Reading a nanobody interface with ferrous iron transport protein A

The target is ferrous iron transport protein A from Caulobacteraceae: MSNVIQLSEARVGDRGVITHVGGGRMGEHDSELERRLLELGFVEGAQVHLIHQGIVRRDPIALRVDDMTVALRRREAANLTIQLNGPFAEAAE

The starting nanobody is: QVQLQESGGGLVQPGGSLRLSCAASGRASDDDVYGWFRQAPGKGREFVASILEAVNIIDYTDSVKGRFTISRDNAKNTMYLQMNNLKPEDTATYYCARFRPGYGNSFNSPYAHWGQGTQVTVSS

The predicted pose of the binder on its target:
């Protein structure tokens, strides 16, 4: 049962695949932000993993995008739609 | 496995400075989050500062902002907390912590690794 969410709604530990870039529910288009997101590797099909967030305000968020680590504010991440993988289970070591 | 060892605590007068160190052993990743927490007698452990150096995400609790600075040595495996303009309210045992990426970023994380603590006492 995977869910489709905006990346801005993700919690630390969530993993997913980008399904859409841009055109958030607010309808505002920011072509410069979309271009920067694409240049950072946030493209359809890319794997993302939310690995950390600011402890006080839960912002910015740190994301692993394929092999890169990138920081975004949640407002910026609202421009990324992801399909969540199943619940992330902590690996038994 | 990871082991963390704090040092640099002590007794200091109000207005003074101390520099805490946290030496980490074992494998390190630039995606690891390091933090400082403190616990005063009779109180819960509270967040002080954290750093994720890979993307320069640095946080401080409001009461220490402007007075404390968290940093990491470029040679890695050692984190510091520079504490300036110390106040009696800063008196506590200070713990460093390392959090695995993606498993939580609070003192309640089951995958956090903690040091043994170092005492900081600020009194006139």
């Amino acid at each position: 049962m995977s869910n489709v969410i905006q990346l801005s709604e993700a919690r630390v530990g969530d993993r997913g695949v980008i399904t859409h870039v841009g055109g958030g529910r607010m309808g505002e288009h920011d072509s410069e932000l979309e271009r920067r997101l694409l240049e950072l590797g946030f493209v359809e099909g890319a794997q993302v993993h939310l690995i950390h967030q600011g402890i006080v305000r839960r912002d910015p968020i740190a994301l692993r995008v394929d092999d890169m680590t990138v920081a975004l504010r949640r407002r910026e991440a609202a421009n990324l739609t992801i399909q969540l993988n199943g619940p992330f289970a902590e690996a038994a070591e | 496995q990871v082991q963390l060892q704090e040092s640099g605590g002590g007794l200091v007068q109000p207005g003074g400075s101390l520099r805490l160190s946290c030496a980490a052993s074992g494998r390190a990743s630039d995606d690891d989050v390091y933090g400082w927490f403190r616990q005063a007698p009779g109180k819960g452990r509270e967040f002080v500062a954290s750093i994720l150096e890979a993307v320069n995400i640095i946080d401080y609790t409001d009461s220490v902002k402007g007075r404390f600075t968290i940093s990491r040595d470029n040679a890695k495996n050692t984190m510091y907390l520079q504490m300036n303009n110390l106040k009696p309210e800063d008196t506590a045992t200070y713990y460093c912590a390392r959090f695995r990426p993606g498993y939580g970023n609070s003192f309640n994380s089951p995958y956090a690794h903690w040091g043994q603590g170092t005492q900081v006492t600020v009194s006139s």

The site combines target strand residues, including I51, H52, A62 and T69 to A71, with a loop carrying G54, I55, V56 and P60. The nanobody meets it with all three CDRs and framework residue F47. Numbering runs sequentially along each chain, without an antibody scheme.

All structures and effects here are computed, and none has been confirmed by experiment. Each step makes substitutions in the binder and compares the result with the parent sequence, the best design up to that point.

Step 1. Q: Binder D32 in CDR1 has no lasting target contact, and G104 in CDR3 only grazes target V12. What does D32Y+G104S do? A: It gives a large predicted gain and becomes the parent sequence. Y32 still has no lasting contact, and S104 still grazes V12. Binder I57 trades target H52 for I61, while binder D31 loses its salt bridge to target R64 and its hydrogen bond to T69. These contacts do not explain the gain, and neither substitution can be credited alone.

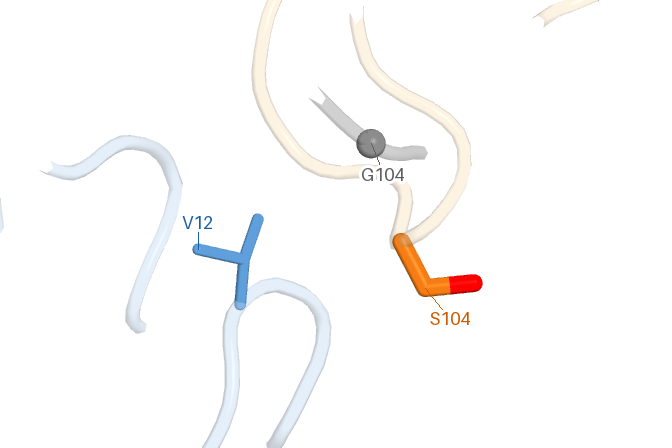
G104S near target V12, with the old side chain gray, the new one orange and target residues blue. In every panel, a dashed line is a polar contact in that particular model; the discussion ignores those that don't recur across predictions.

Step 2. Q: In CDR3, P101 rests against target I51, and S106 brushes target I55. How does P101Y+S106L fare? A: Predicted affinity is far lower, and the parent sequence stays. No reliable complex emerges. Losing proline's rigidity or adding bulk at either position could be responsible.

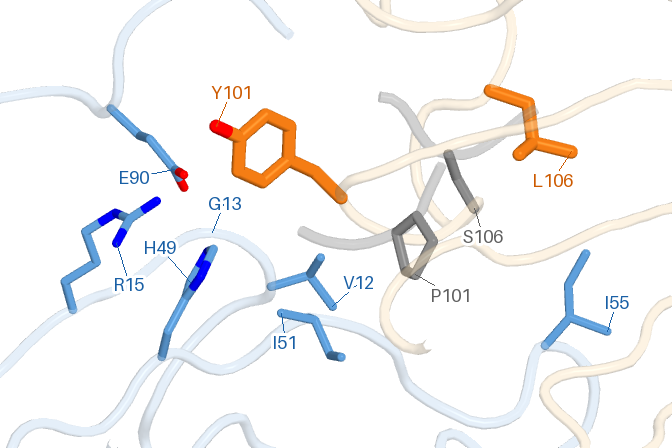
P101Y+S106L with target residues including V12, H49, I51 and I55.

Step 3. Q: Binder I57 in CDR2 lies against target P60, I61, A62 and A71, while binder G102 in CDR3 hydrogen-bonds through its backbone to target H49 and I51. What follows from I57F+G102L? A: A large predicted loss, so the pair is dropped. The binder cannot be placed with confidence. Both substitutions enlarge residues already in contact, so crowding is plausible.

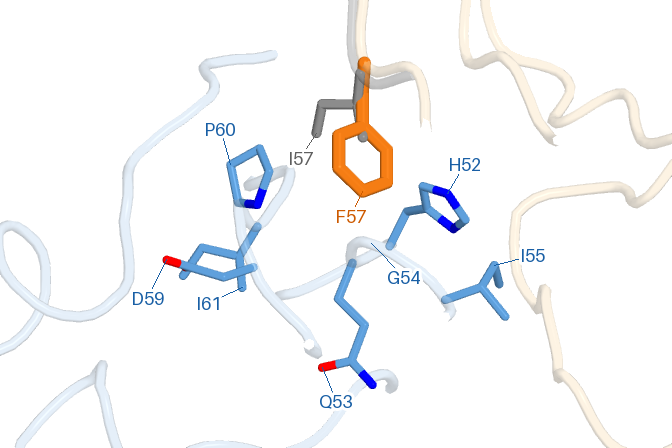
I57F with target H52, Q53, G54, P60 and I61.

Step 4. Q: Binder L52 in CDR2 leans on target H52, and binder I57 covers the patch around target P60. What about L52N+I57H? A: The variant underperforms badly in silico and is set aside. Its docking is uncertain. Two greasy side chains become polar, which probably suits this largely nonpolar surface poorly.

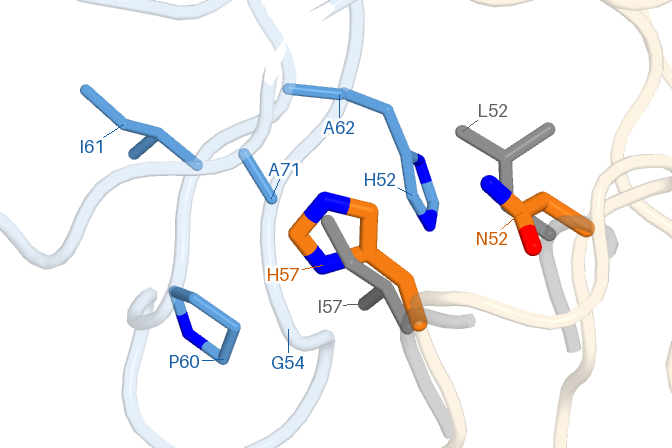
L52N+I57H with target H52, P60, I61, A62 and A71.

Step 5. Q: Binder G102 makes those backbone bonds to target H49 and I51. What does G102I do alone? A: It is predicted to weaken binding sharply and is not kept. No dependable pose remains. Glycine, having no side chain, probably lets the loop take the shape and close approach needed to pair with the target strand.

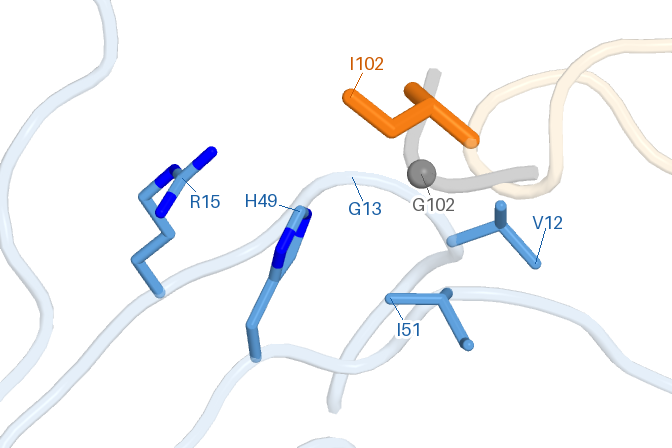
G102I with target V12, G13, R15, H49 and I51.

Step 6. Q: R100 in CDR3 has no persistent contact with the target. What is the effect of R100H? A: Predicted affinity is lower, and the parent sequence stands. H100 has no persistent contact either, although binder N105 now meets target V12 and binder S109 reaches target E93. The contacts leave the loss unexplained; arginine may help shape CDR3.

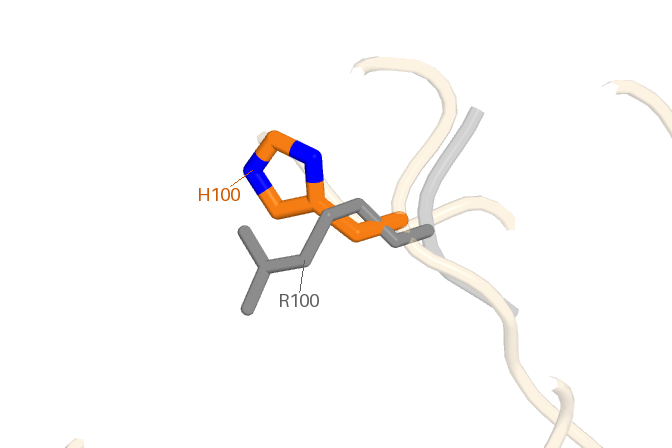
R100H, with no target residue close enough to be drawn.

Step 7. Q: S50 in CDR2 just skims target I55. How does S50E compare? A: It brings a large predicted loss and is discarded. E50 lies against target I55 and hydrogen-bonds to its backbone and to target H52. However, binder I57 loses target I61 and A71, and binder D59 loses its packing with target G54. The longer, charged side chain seems to make its bonds at the expense of its neighbours' fit.

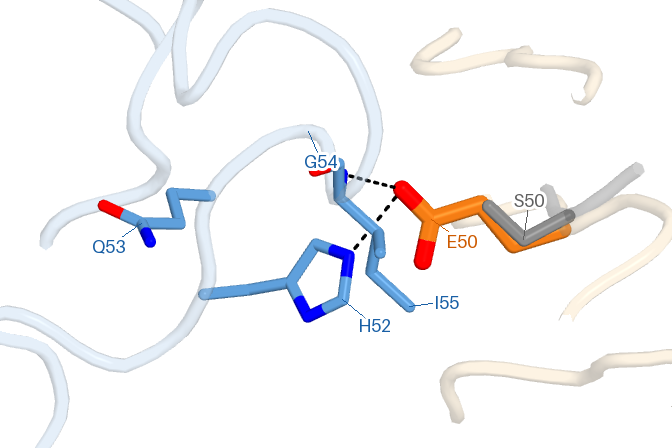
S50E with target H52, Q53, G54 and I55.

Step 8. Q: Binder I57 contacts target P60, I61, A62 and A71, and Y103 in CDR3 lightly touches target V12 and G13. What comes of I57M+Y103H? A: The pair outperforms the parent sequence in silico and replaces it. M57 gives up target A71 but adds H52 and Q53, while H103 keeps the same light touch. Flexible, nonpolar methionine may follow this surface better, though its contribution is not isolated.

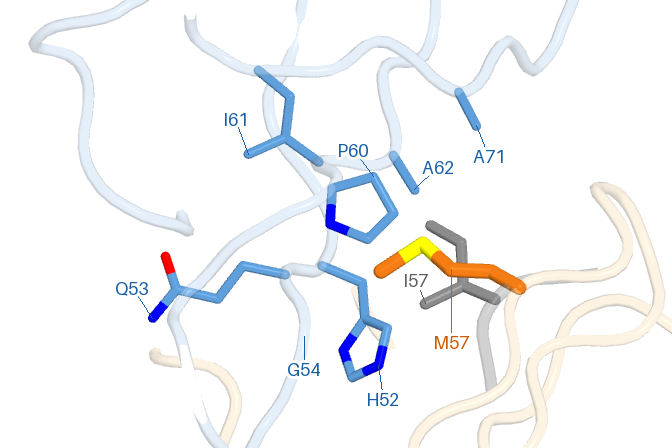
I57M with target H52, Q53, P60, I61, A62 and A71.

Step 9. Q: V55 in CDR2 sits on target T69, V70 and A71, and binder G102 pairs with the target's I51 strand. Where does V55I+G102W lead? A: To a predicted loss, so neither is kept. Binder I55 exchanges target V70 for A62. W102 lies against target I51 and R64, but the backbone hydrogen bonds are gone, and the new packing may not make up for them.

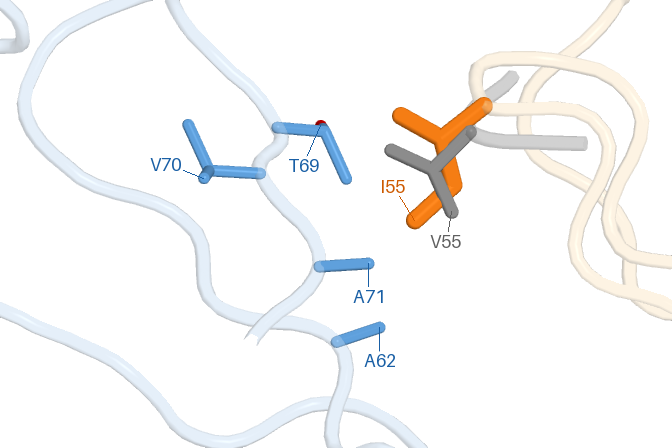
V55I with target A62, T69, V70 and A71.

Step 10. Q: Binder M57 spans target H52, Q53 and P60 to A62, and binder H103 grazes target V12 and G13. What does M57N+H103Q change? A: Predicted affinity falls steeply, and the parent sequence is retained. N57 has only a hydrogen bond to the target P60 backbone, and Q103 has no stable contact. Binder D59 adds a bond to the target R57 backbone, but these polar links probably cannot replace methionine's broad coverage.

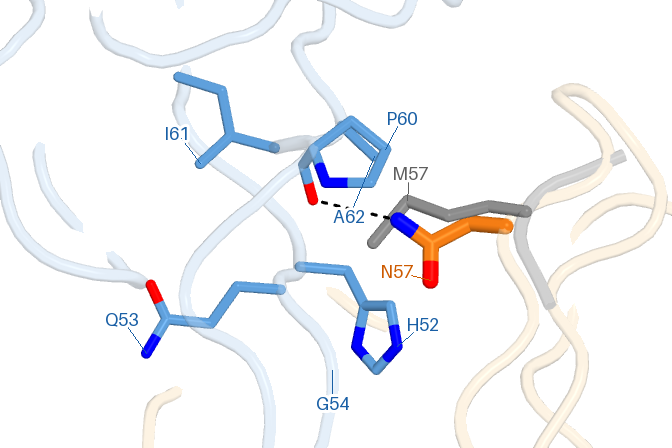
M57N with target H52, Q53, P60, I61 and A62.

Step 11. Q: D31 in CDR1 now only brushes target R64, while binder V55 covers target T69 to A71. How does D31S+V55E perform? A: It falls far behind in silico and is dropped. S31 holds no regular contact, and E55 keeps target T69 and A71 but loses V70. A carboxylate with no charged partner on this patch is a likely cost, though D31S may contribute.

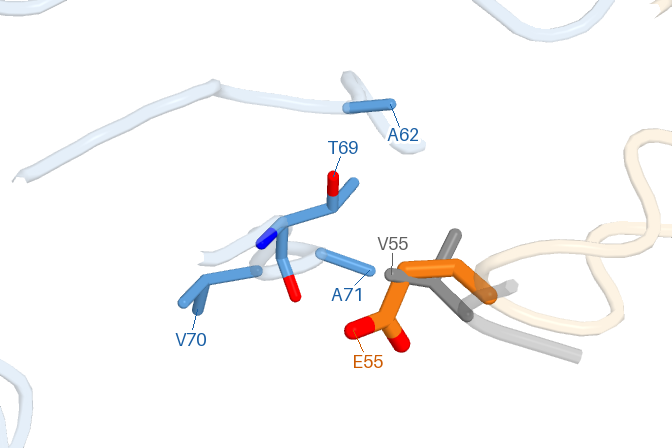
V55E with target A62, T69, V70 and A71.

Step 12. Q: Binder V55 rests on target T69 to A71, and D59 in CDR2 nestles against target G54 and V56, hydrogen-bonding to the backbone of I55 and V56. What happens with V55I+D59Y? A: The pair is predicted to weaken binding greatly and is rejected. No trustworthy arrangement is found. Since V55I still allowed a pose in step 9, suspicion falls on tyrosine, which probably cannot reproduce aspartate's compact hold on the loop.

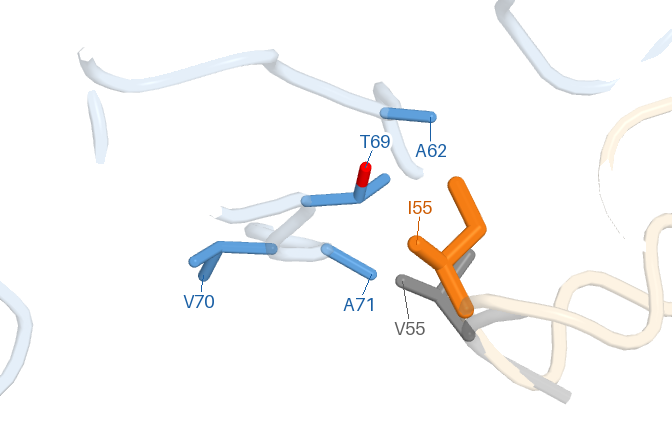
V55I beside target A62 and T69 to A71.

Step 13. Q: Binder M57 stretches from target H52 to A62, and binder P101 meets target I51. What does M57F+P101V yield? A: A large predicted loss, leaving the parent sequence in place. F57 gains target G54 but loses A62, V101 still meets target I51, and binder D31 regains its salt bridge with target R64. The contacts say little about why; a stiffer ring at 57 or a looser CDR3 might matter.

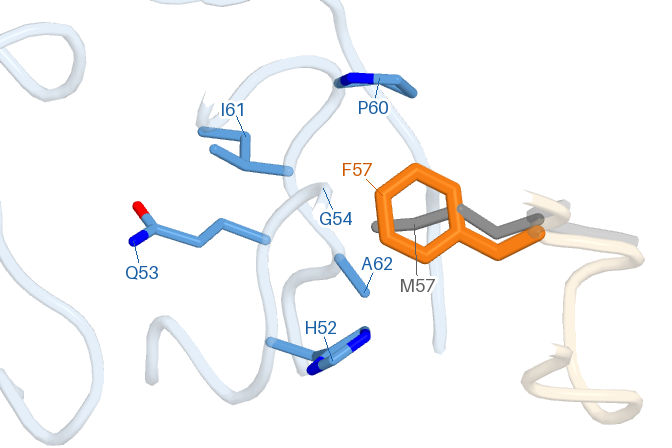
M57F with target H52, Q53, G54, P60, I61 and A62.

Step 14. Q: Binder D31 is at the edge of target R64, and binder D59 holds the backbone of target I55 and V56. What about D31W+D59G? A: Predicted affinity is much lower, so both are discarded. The complex is not confidently modelled. Glycine removes the carboxylate that likely anchors the target loop, although the bulky tryptophan could also interfere.

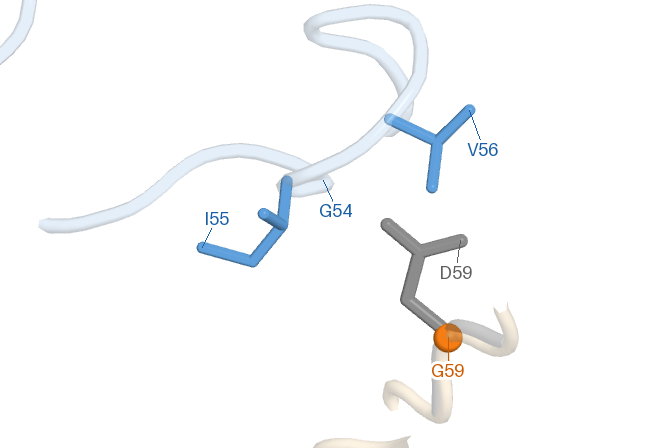
D59G with target G54, I55 and V56.

Step 15. Q: Binder M57 covers the patch between target H52 and P60, and binder P101 abuts target I51. How does M57G+P101G turn out? A: It underperforms by a wide margin in silico and goes no further. The binder finds no convincing position. Two glycines remove nonpolar surface and probably loosen both loops.

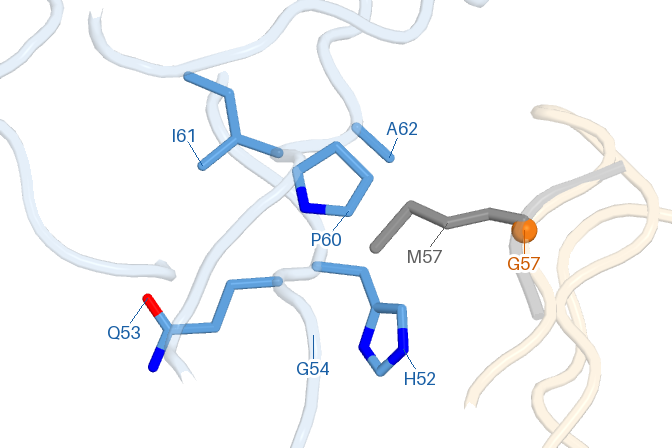
M57G with target H52, Q53, P60, I61 and A62.

Step 16. Q: A54 in CDR2 makes no consistent target contact. What does A54I do? A: It is predicted to strengthen binding and enters the parent sequence. Binder I54 now reaches target T69. The larger nonpolar side chain probably extends the contact already made by neighbouring binder V55.

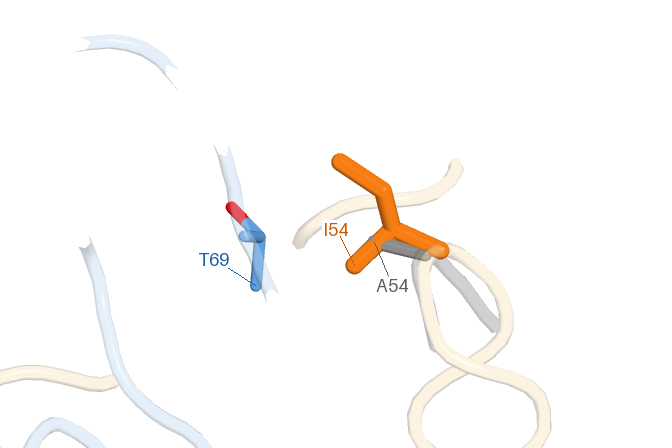
A54I with target T69.

Step 17. Q: Binder S50 skims target I55, and binder D59 bonds to the backbone of that same loop. What is the result of S50Q+D59N? A: A large predicted loss, and the parent sequence holds. No pose is well supported. Asparagine keeps aspartate's size but may accept backbone hydrogen bonds less well, while glutamine may crowd position 50, as glutamate seemed to.

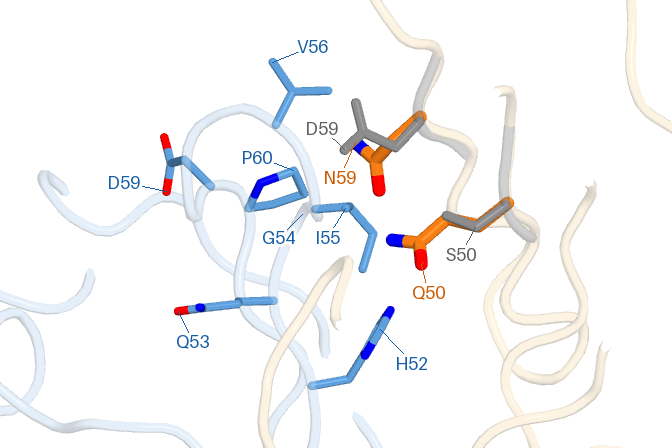
S50Q+D59N with target H52, G54, I55 and V56.

Step 18. Q: Binder P101 lies against target I51, and binder G102 bonds to target H49 and I51. What does P101S+G102H bring? A: Predicted affinity drops a long way, and the pair is not adopted. S101 retains target I51 and binder N105 gains target V12, but H102 merely grazes target R15 and H49. The vanished backbone bonds again suggest a need for glycine.

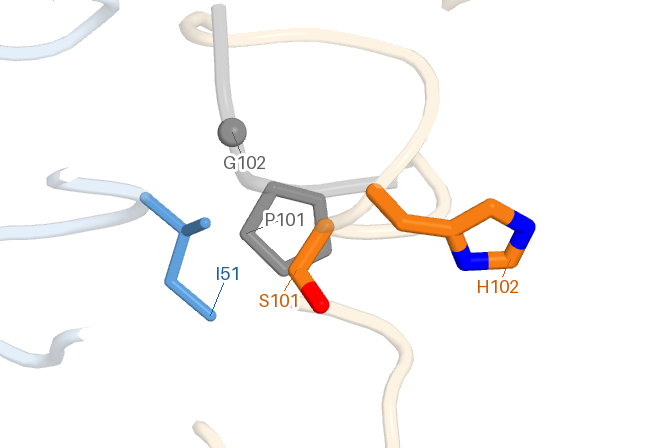
P101S+G102H with target I51.

The best design comes from step 16, carries D32Y+A54I+I57M+Y103H+G104S, and far outperforms the start in silico, with a confidently modelled interface: QVQLQESGGGLVQPGGSLRLSCAASGRASDDYVYGWFRQAPGKGREFVASILEIVNMIDYTDSVKGRFTISRDNAKNTMYLQMNNLKPEDTATYYCARFRPGHSNSFNSPYAHWGQGTQVTVSS

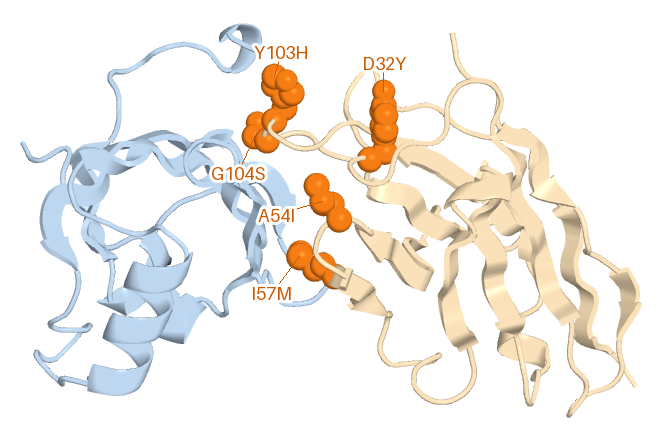
The whole final complex, with the target pale blue, the binder pale orange and side chains that differ from the start as orange spheres.

What does this target want from a binder? The predictions favor a nonpolar CDR2 face: isoleucine at 54 and valine at 55 over target T69 to A71, leucine at 52 against target H52, and methionine at 57 between target H52 and P60. They also favor backbone recognition on either side, with binder D59 holding target I55 and V56, and binder P101 and G102 fitting along target I51. Binder V33 and F99 against target H52, F47 and F107 against target I55, and a salt bridge from binder D62 to target R57 complete the modelled interface, though none was varied.

The predictions argue against a side chain at binder position 102, a long polar one at 50, polar replacements at 52, 55 or 57, phenylalanine at 57, and replacing D59, P101 or R100. Only G102I, S50E and R100H among these were tried alone, so the rest is less certain. As step 7 shows, extra hydrogen bonds can come with lower predicted affinity when the surrounding fit suffers.